Single mutations in a minibinder against a polymerase beta nucleotidyltransferase domain-containing protein

The target was a polymerase beta nucleotidyltransferase domain-containing protein from Pseudomonadota, possibly just one domain of it.

Target sequence: MNIEDMKNAVAKWAVTEPIIRKAYVFGSRVRGTHKPNSDLDVAVEIYTLLGDENPLTTWICEAQRLKASIAGIVPMIIDLYWYGGAIETPCVHAGLQDGNIMVFDAEAALPT

Starting binder sequence: QSVYRFRLIDGEGRIYDLEVDKKKATVRFYVNGREKAFAQVDPAALPNEAELERLHKNIVRRFQ

In silico complex, binder last:
Amino acid sequence: MNIEDMKNAVAKWAVTEPIIRKAYVFGSRVRGTHKPNSDLDVAVEIYTLLGDENPLTTWICEAQRLKASIAGIVPMIIDLYWYGGAIETPCVHAGLQDGNIMVFDAEAALPT
Amino acid sequence: QSVYRFRLIDGEGRIYDLEVDKKKATVRFYVNGREKAFAQVDPAALPNEAELERLHKNIVRRFQ
């Protein structure tokens, strides 16, 4: 599966999940340092669901469901990460800084 | 102390654990010992212990 197919599959998944604000692919497959059976690293920014205090609460409650849904659509083993920005999630941020492709932005599709 | 663990047990005997490791900067949530969620977060962005206990209670409520 090439990088373009991976991008399209993750974007197809993200469209099906209303809580996803942005999705990125990153890690060894984006840098080109991967092995043939390497996982695909995916990071997501999420909306906070109504009634949750913060996005960390939403992530903890939704992570298992999101992992199951992406596994049902993307034919690769996914390492799925919550990205809350450079301040809240600096390790994920550093991983994204090393090389990423944004594959979905829920707000980019809004009409003007 | 670099690791905080909060445990709740519901009326059906299910065990809900929230583990916060400030040195590793990780948050993990378990139901009956099985990991349900993981986040890598800056320790400085984590709330204080009382707020973590409230967070844990709110997460458990969502799993009801």

Nothing was tested in the laboratory: all structures and all changes in binding are computed predictions.

1. The starting binder served as the first working design. F63K replaced Phe63, which lay at the end of its helix against the target's Cys61. The mutant was predicted to bind much worse and was set aside. No reliable binding pose emerged, perhaps because a flexible, charged lysine could not supply the nonpolar surface of the ring.

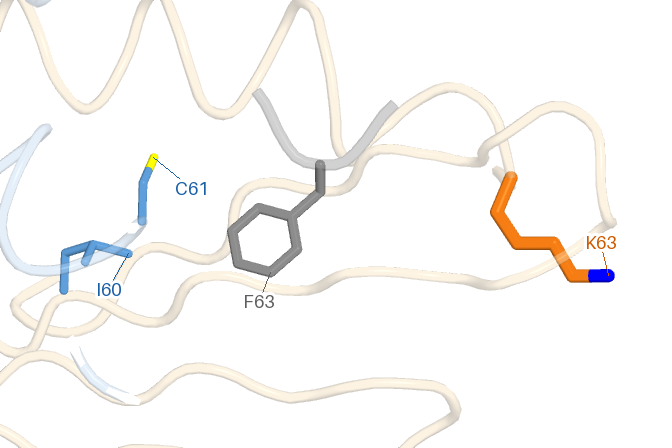
F63K on the earlier design's pose near Ile60 and Cys61, with the old side chain gray, the new one orange and target residues blue. Each close-up shows one of several predicted models, with close polar atoms joined by dashes; the description keeps to bonds found in a majority of the models.

2. A39K lengthened Ala39, a residue in the binder's fourth strand that only grazed the target's Leu56, Trp59 and Trp82. Predicted affinity decreased, and the mutation was dropped. The binder adopted a different pose, with Lys39 forming a salt bridge to the target's Asp52. A long, charged side chain probably did not fit the original site, and the new ion pair did not compensate.

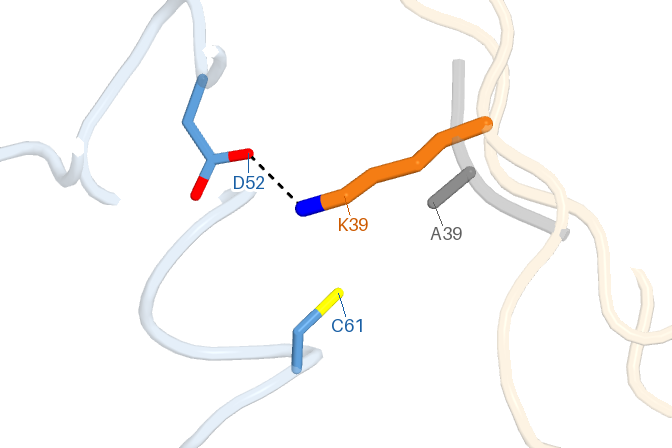
A39K near the target's Asp52 and Cys61, with the old binder superimposed on the new pose.

3. In the same strand, A37S added a hydroxyl to Ala37, whose methyl group rested on the target's Ile60. A large decrease in predicted affinity followed, and the working design stayed unchanged. The mutant could not be placed on the target with confidence. A polar group pressed against isoleucine would give up water without gaining a hydrogen-bond partner, which may explain the sensitivity.

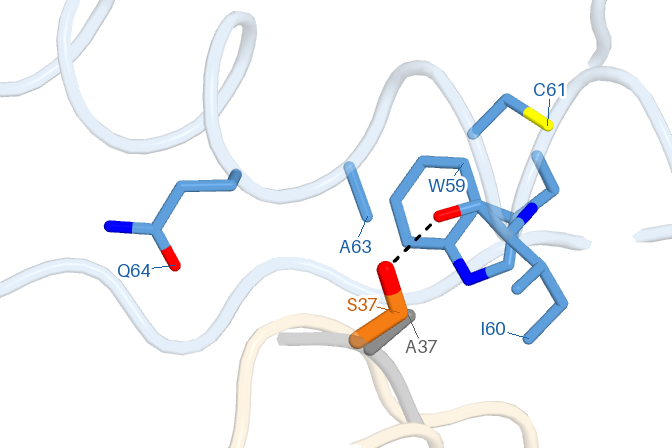
A37S with the target's Trp59, Ile60, Cys61 and Gln64.

4. A45E altered Ala45, which touched the target's Glu88 from the loop after the fourth strand. This mutant was predicted to bind much better and became the working design. Glu45 reached the target's Leu56 and Trp82 and still touched Glu88, despite their like charges. The pose also shifted: the binder's Val27 replaced Phe29 on the target's Ile60, Glu35 hydrogen-bonded to Gln64, and Phe38 settled against Gln64. The binder's Phe38 lost its backbone hydrogen bond to Trp59, and Gln40 left Cys91. The longer side chain probably helped by covering nonpolar surface, although its contribution could not be separated from the shift.

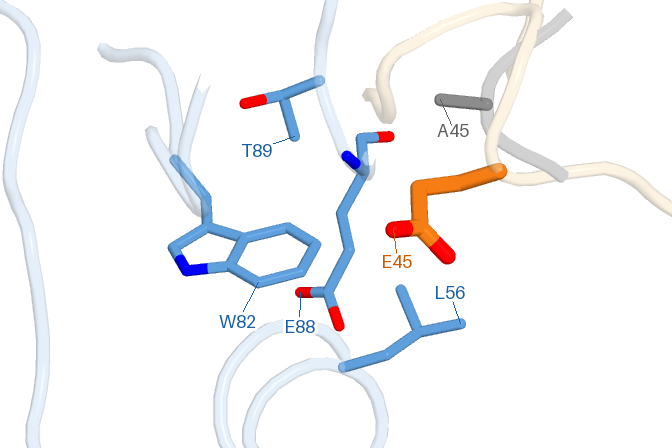
A45E among the target's Leu56, Trp82, Glu88 and Thr89, with the old binder superimposed on the new pose.

5. R62T shortened the binder's helical Arg62, which lay against the target's Cys61 and formed salt bridges with Asp52 and Glu62. Predicted affinity fell sharply, so arginine stayed. No dependable pose was found. Threonine has neither the reach nor the positive charge to pair with the two carboxylates, a likely cause of the loss.

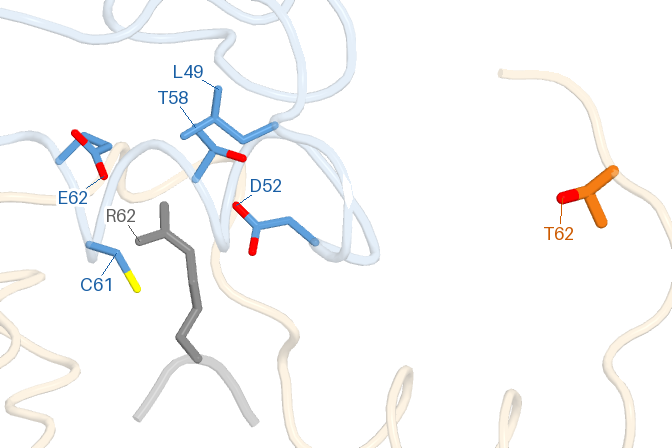
R62T on the earlier design's pose, near the target's Asp52, Cys61 and Glu62.

6. R62L placed leucine at the same position, again removing the arginine that linked the target's Asp52 and Glu62. It too was predicted to bind much worse and was discarded. The pose was again uncertain. Leucine generally suits a helix better than threonine, so the shared result pointed to the missing salt bridges more than to helix stability.

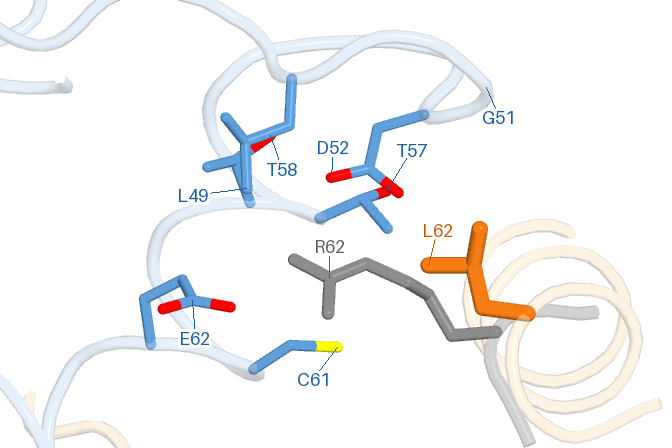
R62L on the earlier design's pose, near the target's Asp52, Thr57, Cys61 and Glu62.

7. L18M changed Leu18, in the binder's second strand, which had no persistent contact with the target. Predicted affinity increased, and the mutation joined A45E in the working design. Met18 made no persistent contact either, so the interface did not explain the gain. An effect on the binder's internal packing was one possibility.

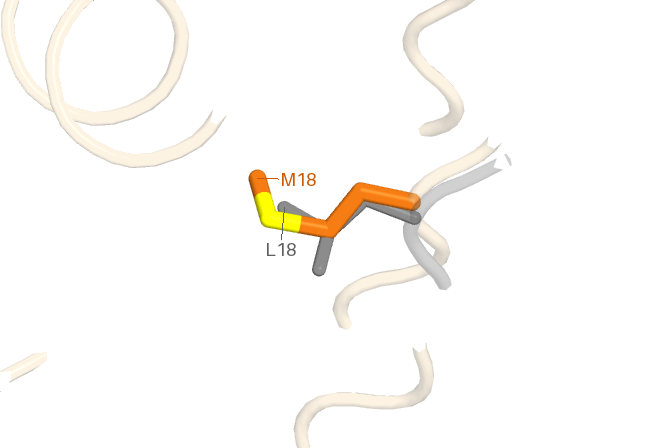
L18M, with no target residue near enough to be drawn.

8. A39S returned to the binder's Ala39, which in the shifted pose rested on the target's Ile60. The mutant was predicted to bind far worse and was not kept. Ser39 still touched Ile60, so no lost contact accounted for the drop. As at position 37, a hydroxyl was probably costly against this hydrophobic surface.

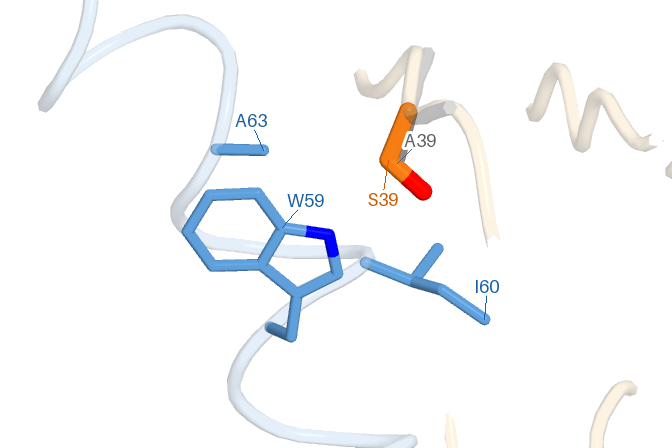
A39S beside the target's Trp59, Ile60 and Ala63.

9. A39M exchanged the same alanine, in contact with the target's Ile60, for a larger nonpolar residue. Predicted affinity decreased steeply, and alanine was retained. The modelled complex was unreliable. Together with the lysine and serine mutants, this suggested that the position needed to be both small and nonpolar, letting the strand lie close to the target's helix.

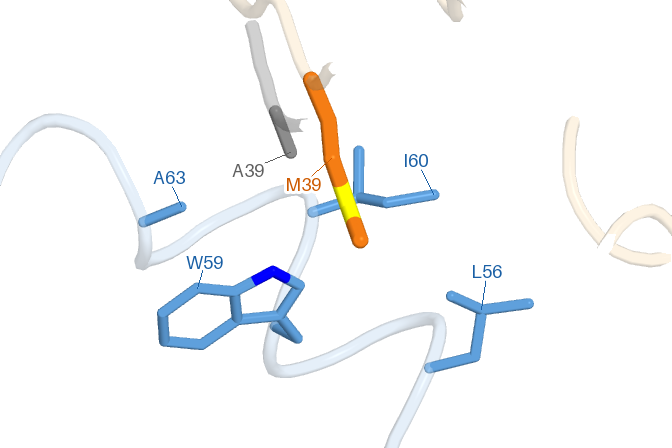
A39M with the target's Leu56, Trp59, Ile60 and Ala63.

10. Q40N shortened Gln40, a residue of the binder's fourth strand that made a backbone hydrogen bond to the target's Trp59. Predicted affinity was essentially unchanged, and the working design kept glutamine. Asn40 preserved the bond, while the binder's Glu45 no longer had its charge close to the target's Glu88. A bond made through the backbone plausibly depended little on side-chain length.

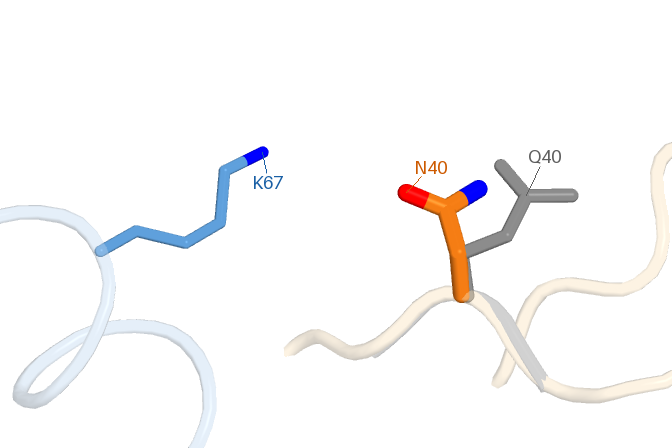
Q40N and the target's Lys67.

11. D42N neutralized Asp42, a binder loop residue that touched the target's Thr89 and Cys91 and hydrogen-bonded to the backbone of Cys91 and Val92. The mutant was predicted to bind worse and was left behind. Asn42 kept only the Cys91 contact. The binder's Pro43 and Ala44 left the target's Cys91 and Pro90, and Glu35 lost its bond to Gln64. New contacts, from binder Glu45 to Thr89 and Pro90 and from Asn58 to Thr57, did not compensate. A carboxylate was probably the better acceptor for the backbone NH groups that begin this target helix.

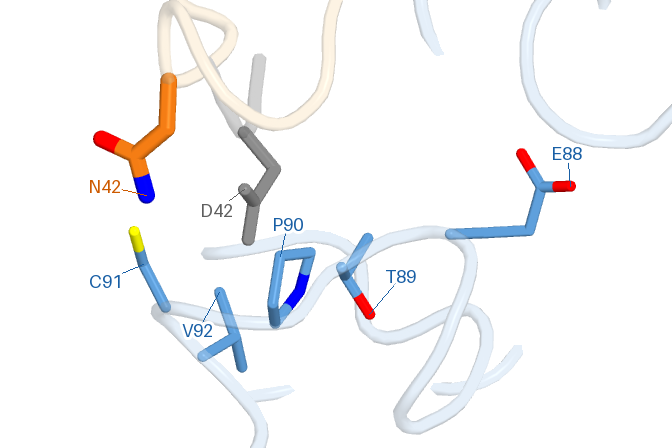
D42N beside the target segment from Glu88 to Val92.

12. A37D put an acidic group on the binder's Ala37, which still rested on the target's Ile60. Predicted affinity dropped greatly, and the mutation was rejected. Asp37 touched the target's Cys61 instead, and the neighbouring binder residue Phe38 lost contact with Gln64. As with serine, the likely difficulty was a polar group facing a nonpolar patch.

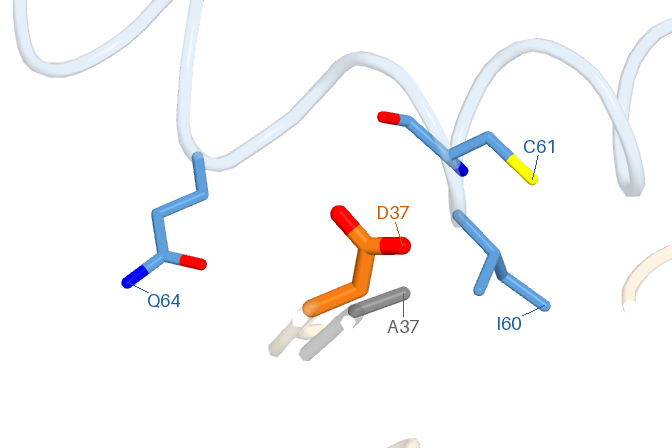
A37D near the target's Ile60, Cys61 and Gln64.

13. D42L substituted a hydrophobic residue of similar shape for the binder's Asp42, the hydrogen-bond partner of the target's Cys91 and Val92 backbone. Weaker binding was predicted, so aspartate remained. Leu42 lay against the target's Tyr81 and Cys91, but the binder's Pro43 and Ala44 again lost their contacts. Binder Glu45 moved from Leu56 to Thr89 and Pro90 and bonded to the Cys91 backbone. This partial substitution apparently could not replace the anchoring by aspartate.

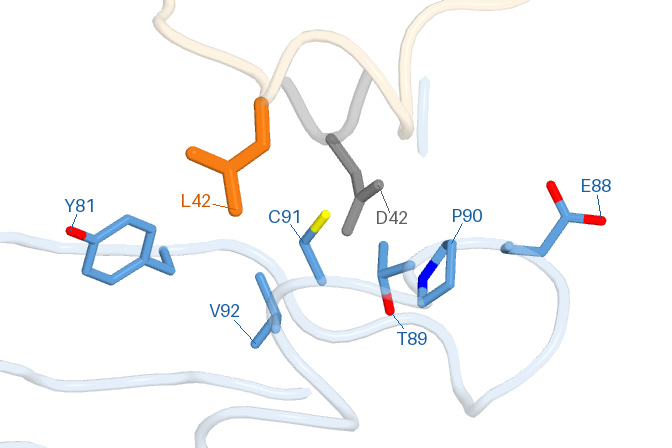
D42L with the target's Tyr81 and residues Glu88 to Val92.

14. D42T offered a short, hydroxyl-bearing side chain in place of the same aspartate and its bonds to the target's Cys91 and Val92. Once more predicted affinity decreased, and the working design was unaltered. Thr42 only skimmed the target's Glu88 to Val92 segment. The binder's Pro43 left Cys91, and Glu45 lost Leu56 along with its charge proximity to Glu88. All three replacements lacked the aspartate's hydrogen bonds, suggesting that these held the loop in place.

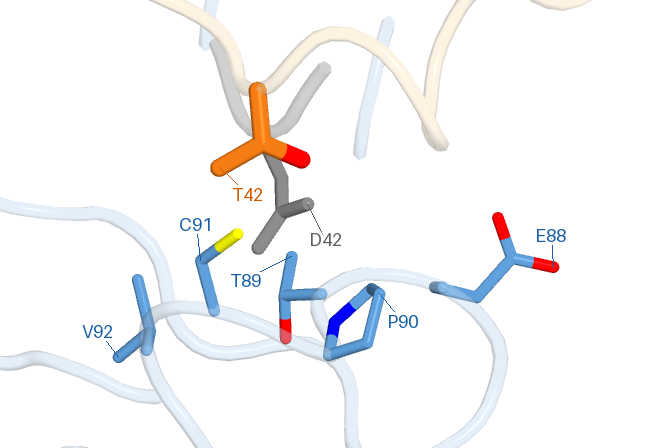
D42T next to the target's Glu88, Thr89, Pro90, Cys91 and Val92.

15. L55Y enlarged Leu55, which extended from the binder's helix onto the target's Leu56 and Ile60. The mutant was predicted to bind substantially worse and was not pursued. Tyr55 touched the target's Asn54 and Leu56 but not Ile60, and the binder's Ala37 lost Ile60 as well. The rigid ring was probably too bulky for the cluster around that isoleucine.

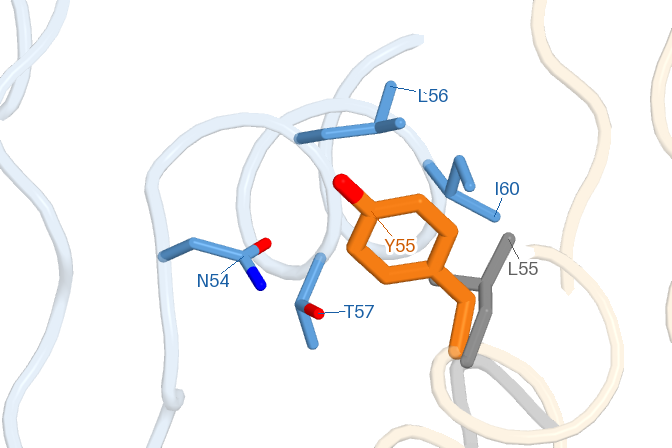
L55Y among the target's Asn54, Leu56, Thr57 and Ile60.

16. P47G replaced Pro47, in the loop before the binder's helix, which had no lasting contact with the target. Better binding was predicted, and the mutation was carried forward with L18M/A45E. Gly47 likewise stayed clear of the target, but the binder's Val41 gained contacts with Leu56 and Ile60, while Arg54 lost its salt bridge to the target's Glu53. The added flexibility may have let the loop settle onto the hydrophobic patch.

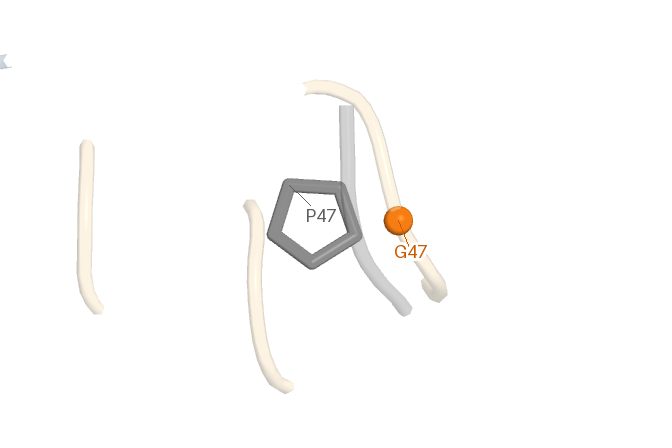
P47G, with no target residue within drawing range.

17. E45K reversed the charge of the binder's Glu45, which lay on the target's Leu56 and Trp82 and close to the like-charged Glu88. Predicted affinity stayed about the same, and glutamate was kept. Lys45 retained both nonpolar contacts and formed a salt bridge with Glu88. Elsewhere, binder Ala39 gained Trp59, Asn58 gained Thr57 and Arg54 paired with Glu53 again, while Val41 lost Leu56. Since opposite charges performed alike, side-chain length appeared to matter more than charge.

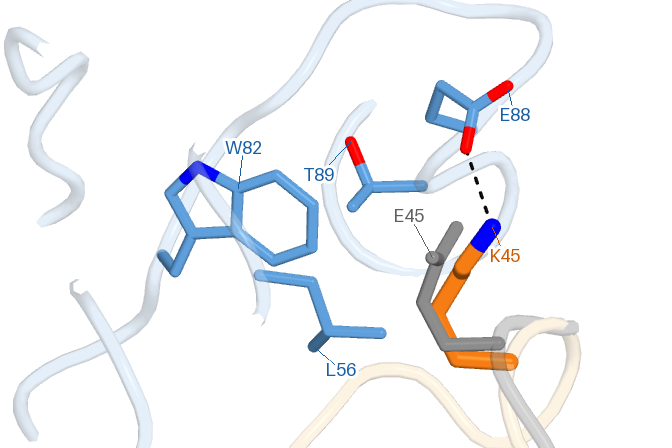
E45K with the target's Leu56, Trp82, Glu88 and Thr89.

18. E35Q removed the charge from Glu35, in the binder's fourth strand, which hydrogen-bonded to the target's Gln64. The mutant was predicted to bind about as well as the working design, which stayed as it was. Gln35 only brushed Gln64, suggesting that the hydrogen bond had contributed little, perhaps because water could readily replace it.

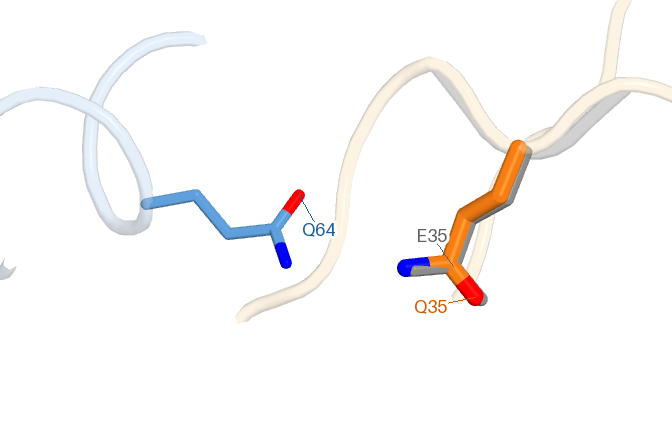
E35Q and the target's Gln64.

19. R62W introduced a large aromatic ring in place of the binder's Arg62, which touched the target's Cys61 and paired with Asp52 and Glu62. Predicted affinity decreased, and the mutation was not adopted. Trp62 spread over the target's Leu49, Leu50, Asp52, Cys61 and Glu62. Binder Ala39 gained Trp59 and Phe63 gained Cys61, while Asn58 lost Glu53. Broad packing may have softened a loss that was larger with threonine and leucine, but it apparently did not replace the salt bridges.

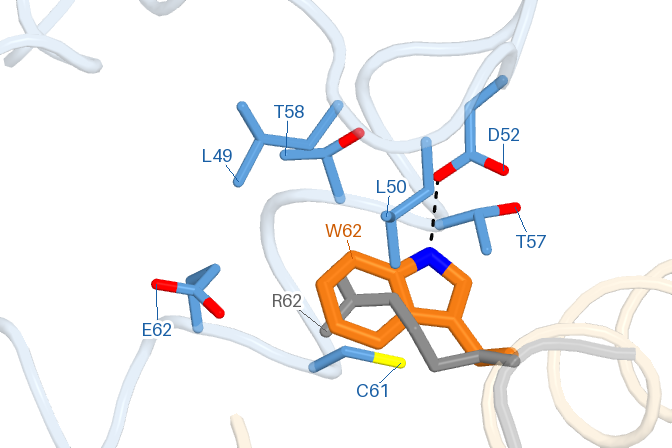
R62W with the target's Leu49, Leu50, Asp52, Cys61 and Glu62.

The best design overall was L18M/A45E/P47G. It was predicted to bind much better than the starting binder, and its interface was modelled with confidence.

Final binder sequence: QSVYRFRLIDGEGRIYDMEVDKKKATVRFYVNGREKAFAQVDPAELGNEAELERLHKNIVRRFQ

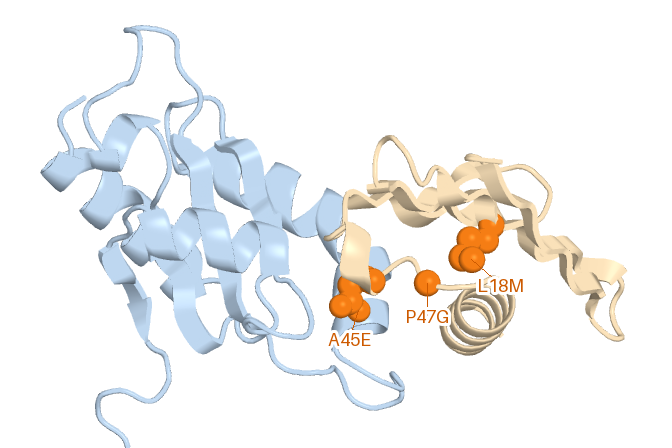
The final complex, with the target pale blue, the binder pale orange and the side chains that differ from the start as orange spheres.

The predictions favored close, nonpolar packing around the target's Ile60, supplied by the binder's Val27, Ala37, Ala39, Val41, Leu55 and Ile59. Alanine was preferred at positions 37 and 39, and leucine over tyrosine at 55. Two charged binder residues flanked this core: Asp42, accepting hydrogen bonds from the backbone of the target's Cys91 and Val92, and Arg62, pairing with its Asp52 and Glu62. Binder position 45 favored a long side chain of either charge that reached the target's Leu56 and Trp82. Met18 and Gly47 were favored without contacting the target directly, while positions 35 and 40 tolerated conservative changes. The changes to avoid, according to the predictions, were polar groups at binder positions 37 and 39, extra bulk at 39 and 55, lysine in place of Phe63, and loss of the charged side chains at 42 and 62.